Student: The target is a ribosomal protein S18 acetylase RimI-like enzyme from Stackebrandtia, possibly just one domain of it, and the starting design is a 66-residue minibinder.

Target: MTSESPATVTVTVRRATIEDDAGLREIDRTAWTPESGFPSLAARERDRFFFDEAHQPDSFWVAQYADRLVGFAQLVPVTPIAEAAHVLLLQGLAVSPTARGIGVAGRMIDHLLAEVRRRGGRKLMLYVFATNTAAIRLYERCGFVIEARLRDQFRIGDGYVDSITMARHLADD

Starting design: MELFSVEVQGKKYIISKSELFGKPAVRVDDEKGEKLNTFLAEDPKEINKEEMEDRILYHLASPYLQ

A model of the two together, with the target as the first chain:
Amino acid sequence: MTSESPATVTVTVRRATIEDDAGLREIDRTAWTPESGFPSLAARERDRFFFDEAHQPDSFWVAQYADRLVGFAQLVPVTPIAEAAHVLLLQGLAVSPTARGIGVAGRMIDHLLAEVRRRGGRKLMLYVFATNTAAIRLYERCGFVIEARLRDQFRIGDGYVDSITMARHLADD
Amino acid sequence: MELFSVEVQGKKYIISKSELFGKPAVRVDDEKGEKLNTFLAEDPKEINKEEMEDRILYHLASPYLQ
Repeated sequence: MTSESPATVTVTVRRATIEDDAGLREIDRTAWTPESGFPSLAARERDRFFFDEAHQPDSFWVAQYADRLVGFAQLVPVTPIAEAAHVLLLQGLAVSPTARGIGVAGRMIDHLLAEVRRRGGRKLMLYVFATNTAAIRLYERCGFVIEARLRDQFRIGDGYVDSITMARHLADD
Repeated sequence: MELFSVEVQGKKYIISKSELFGKPAVRVDDEKGEKLNTFLAEDPKEINKEEMEDRILYHLASPYLQ
């Protein structure tokens, strides 16, 4: 009788491929919360595809746990202007509800920061609702600092939500 | 070739047949001829205007997703 231990189950991060489309579509559909997304965009039953020209596989990283896709994140230029080419935007970070609490977001952020360094980037930005205090705390633990707060930036339901801009400056590493 | 046009948030967009990743797609341009995006489609001729309006709106919002 073998006493071999089960394989270690860890969160791994890799570049997306076109074959990930359906899995990422499912995560995107189910990961929405009032603290992290726009109600008008929450249901995308009409869309059969996750990727498009502006959201290409090679701009995404995916997280896997127990052979399941459990998260994704996109890294894009913050703007197409050459003078800002050193600034990248962390966009679309999502974690499957069924994989919360095991460090998926932090692992993806660490991977993306390494990618920004490899590209010679100096700054990684993101936007977050002021009401998403859990995400803000996570980003602060990852070395992000708040750079701006845009008051009443979005109308969500019957109220208004501030948008917070956070950034990690890699030149300080 | 233009398949149809739609209006989103007061602005007109032109939808035409295209290809992306070796798969059928539709290209969306604004009235000035500037490309907005190219979206995958199983059958470009079966995409209705409401579906395209939703896809365009989501694309326009995507830089601001939290």

How does the binder sit?

Tutor: The structures and binding outcomes here are all computed, and none is measured. One strand of the binder runs along a target loop, with binder Asn37 and Thr38 hydrogen bonding to the stretch from Asp52 to Ala54. Binder Leu20 and Phe21 rest against the same region. The binder's helix lies over target Leu41 and Arg44, and its tail reaches target Phe38, Tyr127 and Val128.

Student: What happens with L20N+Y58D?

Tutor: That design ranks far lower than the start. Binder Leu20, on a strand, originally lies against target Asp52 and Glu53, and binder Tyr58, on the helix, covers target Leu41 and Arg44. With both changed, no reliable binding arrangement is predicted. Each change gives up nonpolar surface, so either could be responsible.

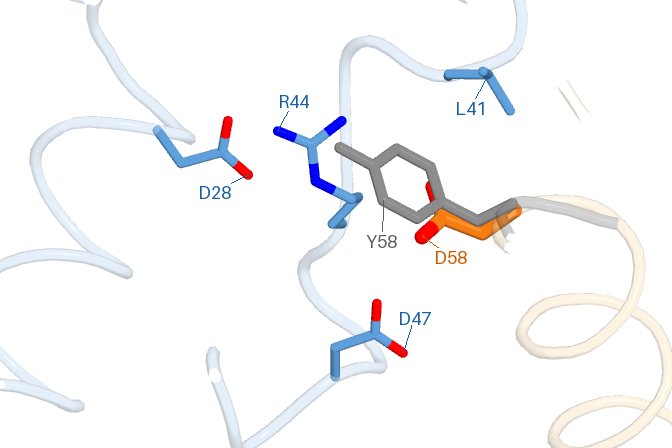
Y58D is shown with the variant overlaid on the earlier pose near target Asp28, Leu41, Arg44 and Asp47, with the old side chain gray, the new one orange and target residues blue. In every panel, a dashed line is a polar contact in that particular model; the description keeps to bonds found in a majority of the models.

Student: And L20H+E51I?

Tutor: It also ranks far worse, again without a trustworthy pose. Binder Glu51, on the helix, only grazes target Arg46 in the starting design. Replacing Leu20 is common to both designs, which raises a suspicion without isolating the cause.

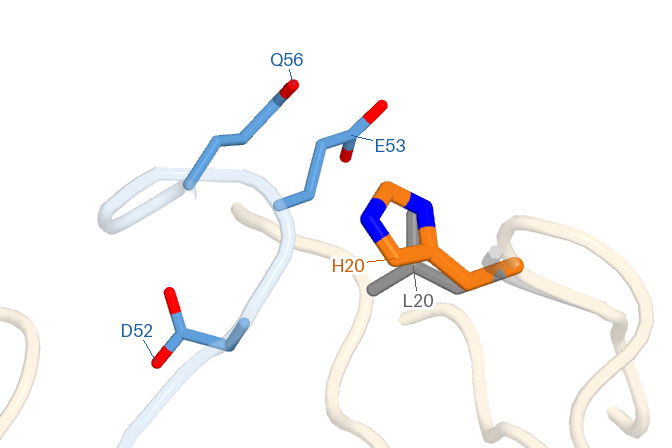
L20H is shown with the variant overlaid on the earlier pose, beside target Asp52, Glu53 and Gln56.

Student: What about N37D alone?

Tutor: The design ranks far lower. Binder Asn37 hydrogen bonds to target Asp52 and the backbone of Ala54, whereas with aspartate the binder finds no dependable placement. Aspartate has nearly the same shape, but it lacks the amide's hydrogen bond donor and brings negative charge to an acidic loop. Both differences probably hurt.

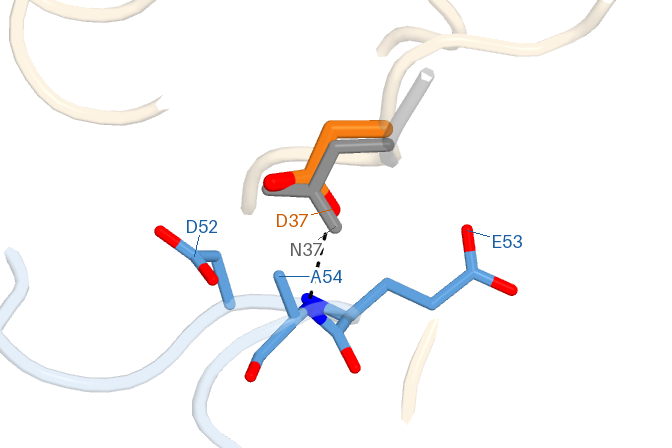
N37D is shown with target Asp52, Glu53 and Ala54.

Student: How does N48G+P63K do?

Tutor: It ranks about the same, so the start remains the best design so far. Binder position 48, in a loop, makes no lasting contact as either residue. Binder Pro63, on the helix, only brushes target Leu89, Gln91 and Tyr127, and lysine holds on to nothing there. Little is lost or gained.

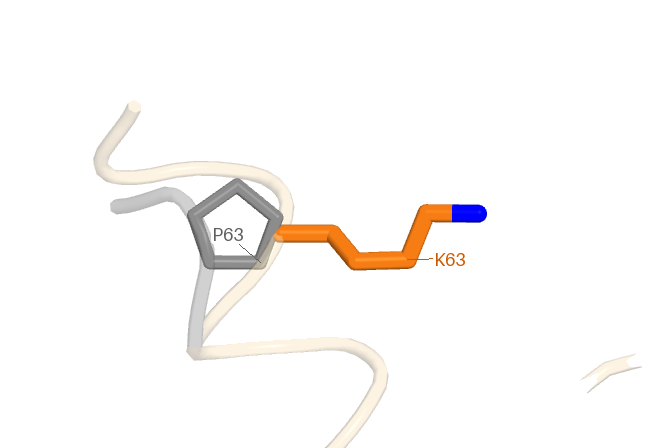
P63K is shown with the old binder overlaid on the new pose, and no target residue is near enough to draw.

Student: What does Q66N do at the end of the chain?

Tutor: It ranks higher and becomes the best design so far. Binder Gln66 rests against target Tyr127 and Val128. Asparagine instead hydrogen bonds to the backbone of target Leu90, Leu93 and Tyr127, while its own backbone bonds to target Asn132. The side chain is one carbon shorter, which seems to put the amide where those backbone groups can reach it. Elsewhere, binder Arg55 gains a salt bridge with target Asp52.

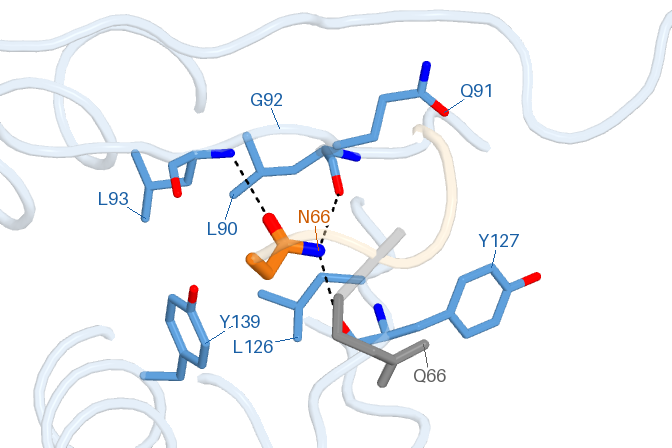
Q66N is shown among target Leu90, Gln91, Gly92, Leu93, Leu126, Tyr127 and Tyr139.

Student: With Asn66 kept, what about H59Y+Y64F?

Tutor: That pair ranks worse. On the binder's helix, His59 hardly reaches target Ala54 and His55, and tyrosine settles against Ala54. Binder Tyr64 touches target Phe38, Tyr127 and Phe154, but phenylalanine loses Tyr127. The salt bridge from binder Arg55 also goes. The missing hydroxyl may matter, though the two changes cannot be separated.

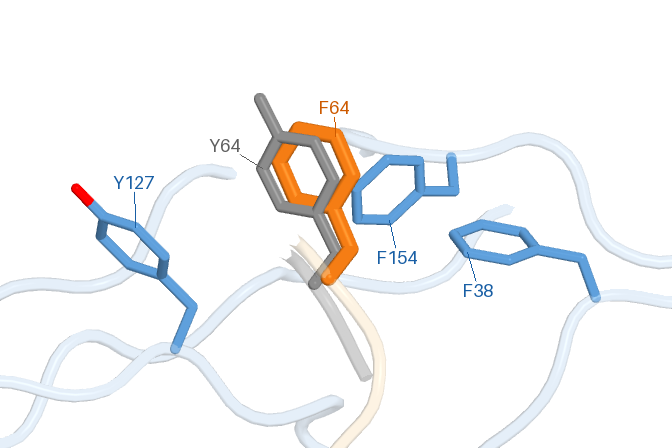
Y64F is shown with target Phe38, Tyr127 and Phe154.

Student: And F21W+T38V?

Tutor: This design ranks better, and both changes are carried forward. In the Asn66 design, binder Phe21 touches only target Gln56. Tryptophan spreads from that loop position across target Ile18, Phe51, Asp52, Gln56 and Pro57, so its larger ring plausibly fills the patch more fully. Binder Val38 gives up some of threonine's hydrogen bonding to target Glu53, but retains the backbone pairing and side-chain contact. Valine also suits a strand, so either change could contribute.

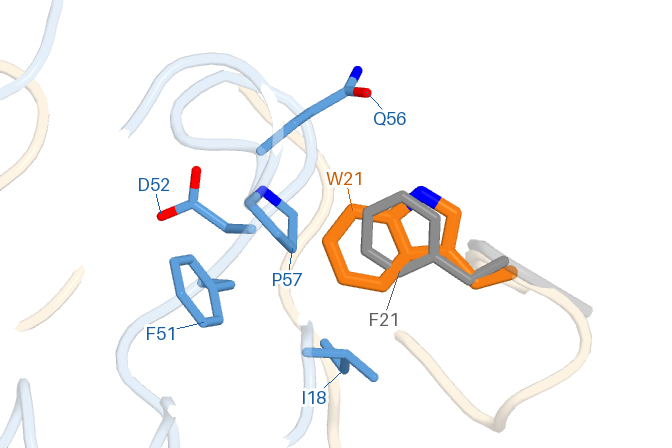
F21W is shown with target Ile18, Phe51, Asp52, Gln56 and Pro57.

Student: What comes of E42D?

Tutor: The ranking hardly moves, and Glu42 stays. Either acid in this binder loop forms a salt bridge with target Arg48 and touches Phe49. The site appears to tolerate a shorter side chain with the same charge.

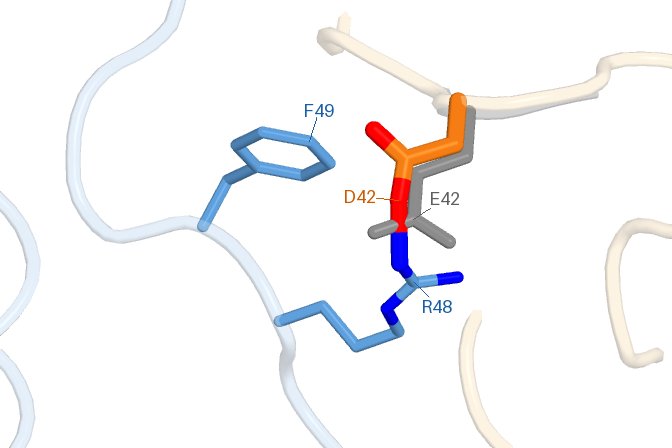
E42D is shown with target Arg48 and Phe49.

Student: How about V26A+D54S?

Tutor: It ranks level with the best design so far and is not kept. Binder position 26, on a strand, has no persistent target contact either way. Binder Asp54, on the helix, forms a salt bridge with target Arg46 but sits near the like charge of target Asp47. Serine hydrogen bonds to Asp47 and the backbone of target Arg44 instead. The Arg46 bridge is lost, as is the one from binder Glu42, so gains and losses may cancel.

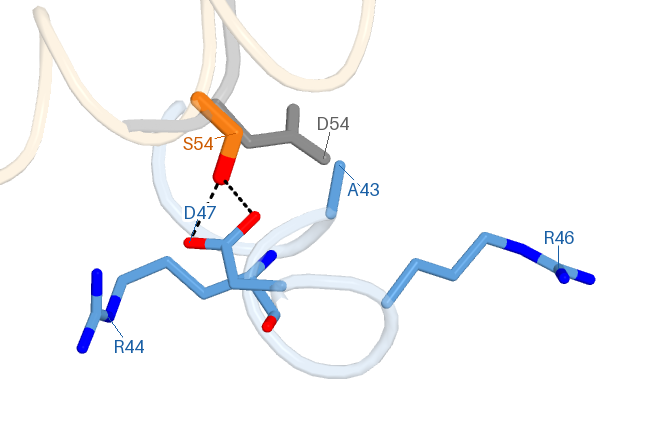
D54S is shown with target Ala43, Arg44, Arg46 and Asp47.

Student: What happens with L40M+E50Y?

Tutor: The design ranks far worse. Methionine at binder strand position 40 touches target Phe49, just as leucine does. Binder Glu50, on the helix, skims target Arg46, and tyrosine finds no stable partner. Binder Asn37 also loses its packing against target Asp52. These small differences do not explain so large a drop.

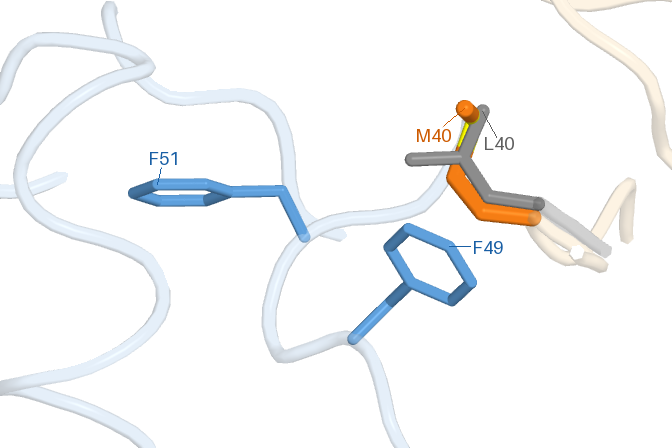
L40M is shown with target Phe49 and Phe51.

Student: And L20F by itself?

Tutor: It ranks far lower. Phenylalanine retains leucine's contacts with target Asp52 and Glu53 and adds Gln56. However, binder Trp21 loses target Asp52, and binder Asp54 loses its bridge to target Arg46. The bulkier ring may shift how the binder sits. This change stands alone, so it shows that position 20 is sensitive even to another hydrophobic residue.

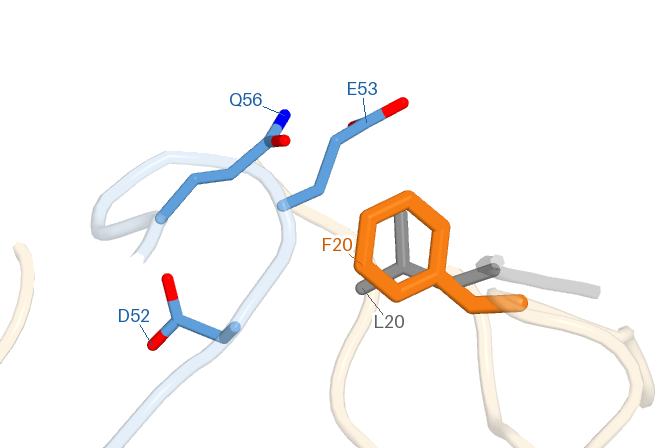
L20F is shown with target Asp52, Glu53 and Gln56.

Student: What about I47T?

Tutor: Its rank is essentially unchanged, and the change is not kept. Neither isoleucine nor threonine in this binder loop engages the target consistently, which probably explains the indifference.

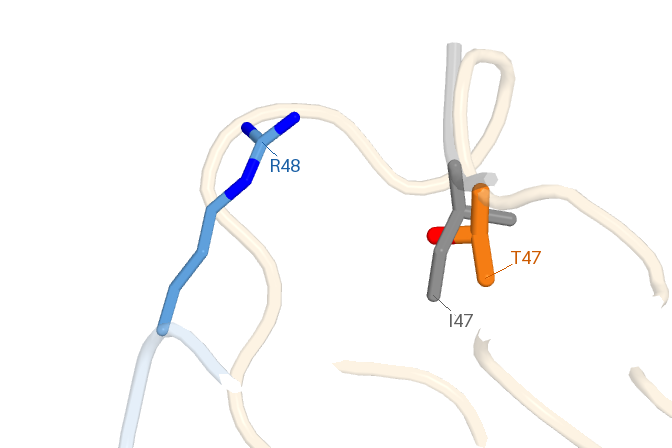
I47T is shown with target Arg48.

Student: How does L20H+A61L fare?

Tutor: It ranks far worse than the best design so far. Histidine at binder position 20 touches target Glu53 but loses Asp52, and binder Asn37 packs less against that loop. On the binder's helix, Leu61 meets the same target residues as alanine, Phe38 and Leu41. The earlier results make position 20 the likelier cause, but crowding by Leu61 remains possible.

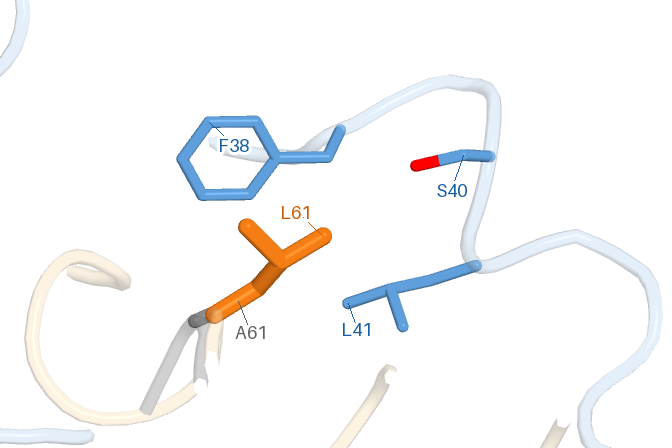
A61L is shown with target Phe38, Ser40 and Leu41.

Student: And A41V+D54S?

Tutor: That one ranks higher and is now the best design so far. Binder Ser54 again exchanges the Arg46 salt bridge for a hydrogen bond to target Asp47, removing a like-charge pairing. Binder Val41, in a loop, only grazes target Phe49, as alanine does. This time, neighboring binder Glu42 keeps its salt bridge and lies closer against target Arg48. Valine may steady that loop, but since D54S gives no gain alongside V26A, the credit belongs to the pair.

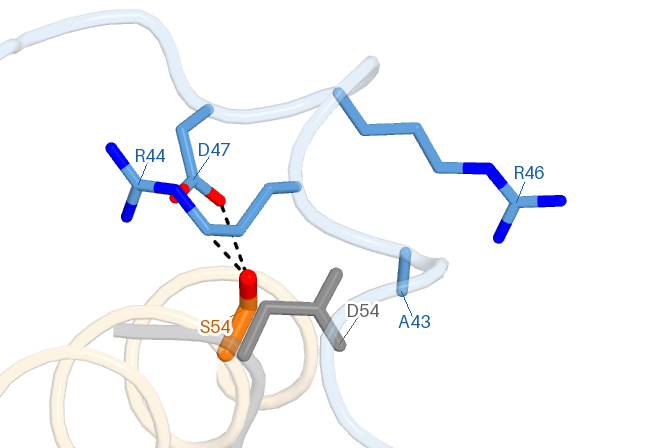
D54S is shown with target Ala43, Arg44, Arg46 and Asp47.

Student: Building on that, what does L20I+N66F do?

Tutor: It ranks far lower. Binder Ile20 touches target Glu53 but loses Asp52. Binder Phe66 lies against target Phe38, Tyr127, Val128, Phe129 and Phe154 and makes a backbone bond with Gly92, but all of asparagine's hydrogen bonds are gone. Several contacts along the binder's helix disappear too. The added aromatic contact does not rescue the design, and either change could account for the fall.

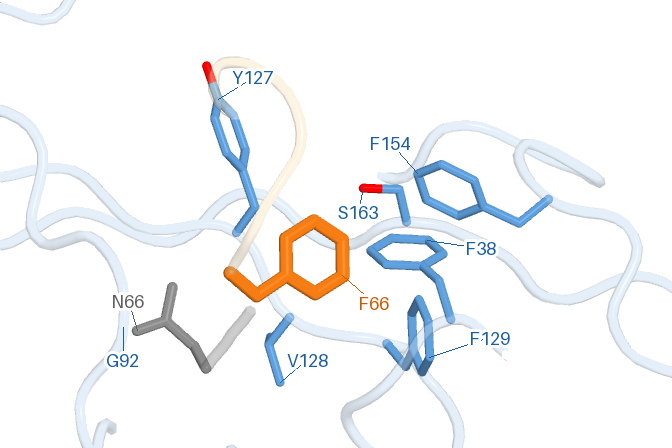
N66F is shown among target Phe38, Gly92, Tyr127, Val128, Phe129, Phe154 and Ser163.

Student: What about Y58N?

Tutor: The design ranks worse. Binder Tyr58 covers target Leu41, Arg44 and His55, and asparagine trades all of that for a hydrogen bond to target Asp47. A small polar group apparently cannot replace the ring's broad surface, which also fits the earlier design containing Y58D.

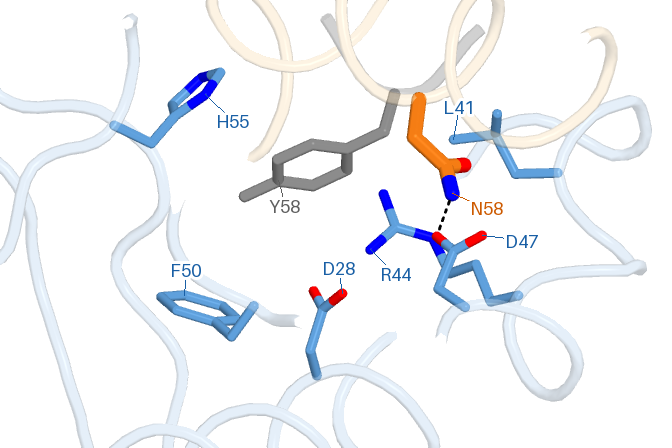
Y58N is shown with target Asp28, Leu41, Arg44, Asp47, Phe50 and His55.

Student: And E42D+L65A?

Tutor: It ranks lower. Binder Asp42 keeps the salt bridge with target Arg48, although binder Glu51 loses its own bridge to that residue. In the binder's tail, Leu65 nestles against target Trp32, Phe38 and Leu41 and makes a backbone bond with Gly92, while alanine touches only target Phe129. Since E42D alone makes little difference in an earlier design, losing leucine's hydrophobic contacts is the likelier cause.

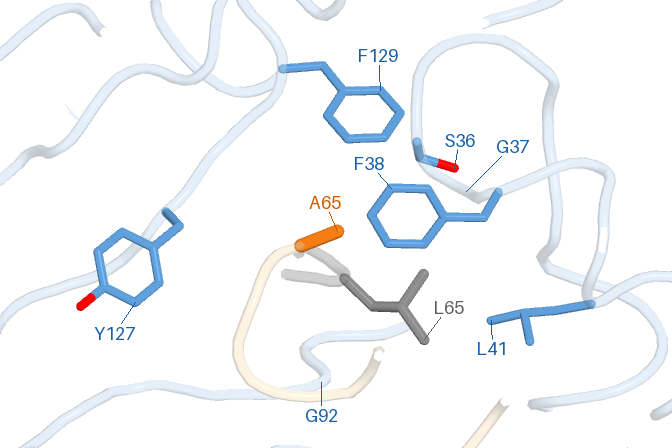
L65A is shown with target Ser36, Gly37, Phe38, Leu41, Gly92, Tyr127 and Phe129.

Student: Which design is best overall?

Tutor: The one carrying F21W+T38V+A41V+D54S+Q66N. It ranks far better than the start, and its interface is predicted with confidence.

Final design: MELFSVEVQGKKYIISKSELWGKPAVRVDDEKGEKLNVFLVEDPKEINKEEMESRILYHLASPYLN

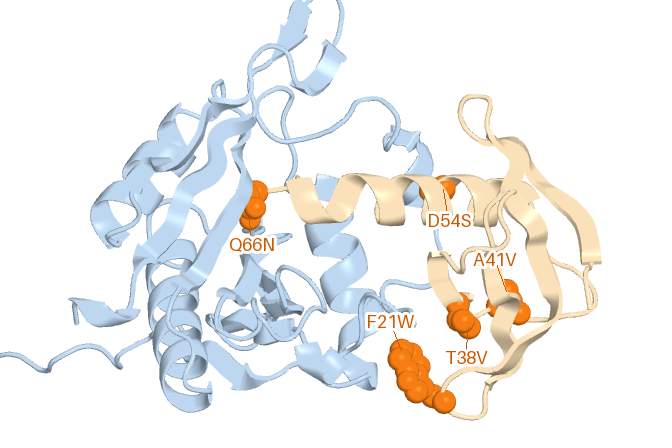
The final complex is shown with the target pale blue, the binder pale orange and the side chains that differ from the start as orange spheres.

Student: So what does this target want from a binder?

Tutor: Along the target's acidic loop at Asp52 and Glu53, the predictions favor leucine at binder position 20, a neutral amide at 37 and backbone pairing at 38. Tryptophan at 21 and valine at 38 are favored together, as are valine at 41 and serine at 54. Either acid at binder position 42 can pair with target Arg48.

On the helix and tail, they favor tyrosine at binder position 58 over target Leu41, and probably tyrosine at 64 and leucine at 65 against the aromatic patch around target Phe38. At binder position 66, asparagine is preferred, apparently because its short amide reaches the target's backbone.

The predictions argue against a negative charge at binder position 37 and against shrinking 58 or, probably, 65. They also discourage replacing Leu20: every design that does so ranks far lower, though only phenylalanine is tested alone.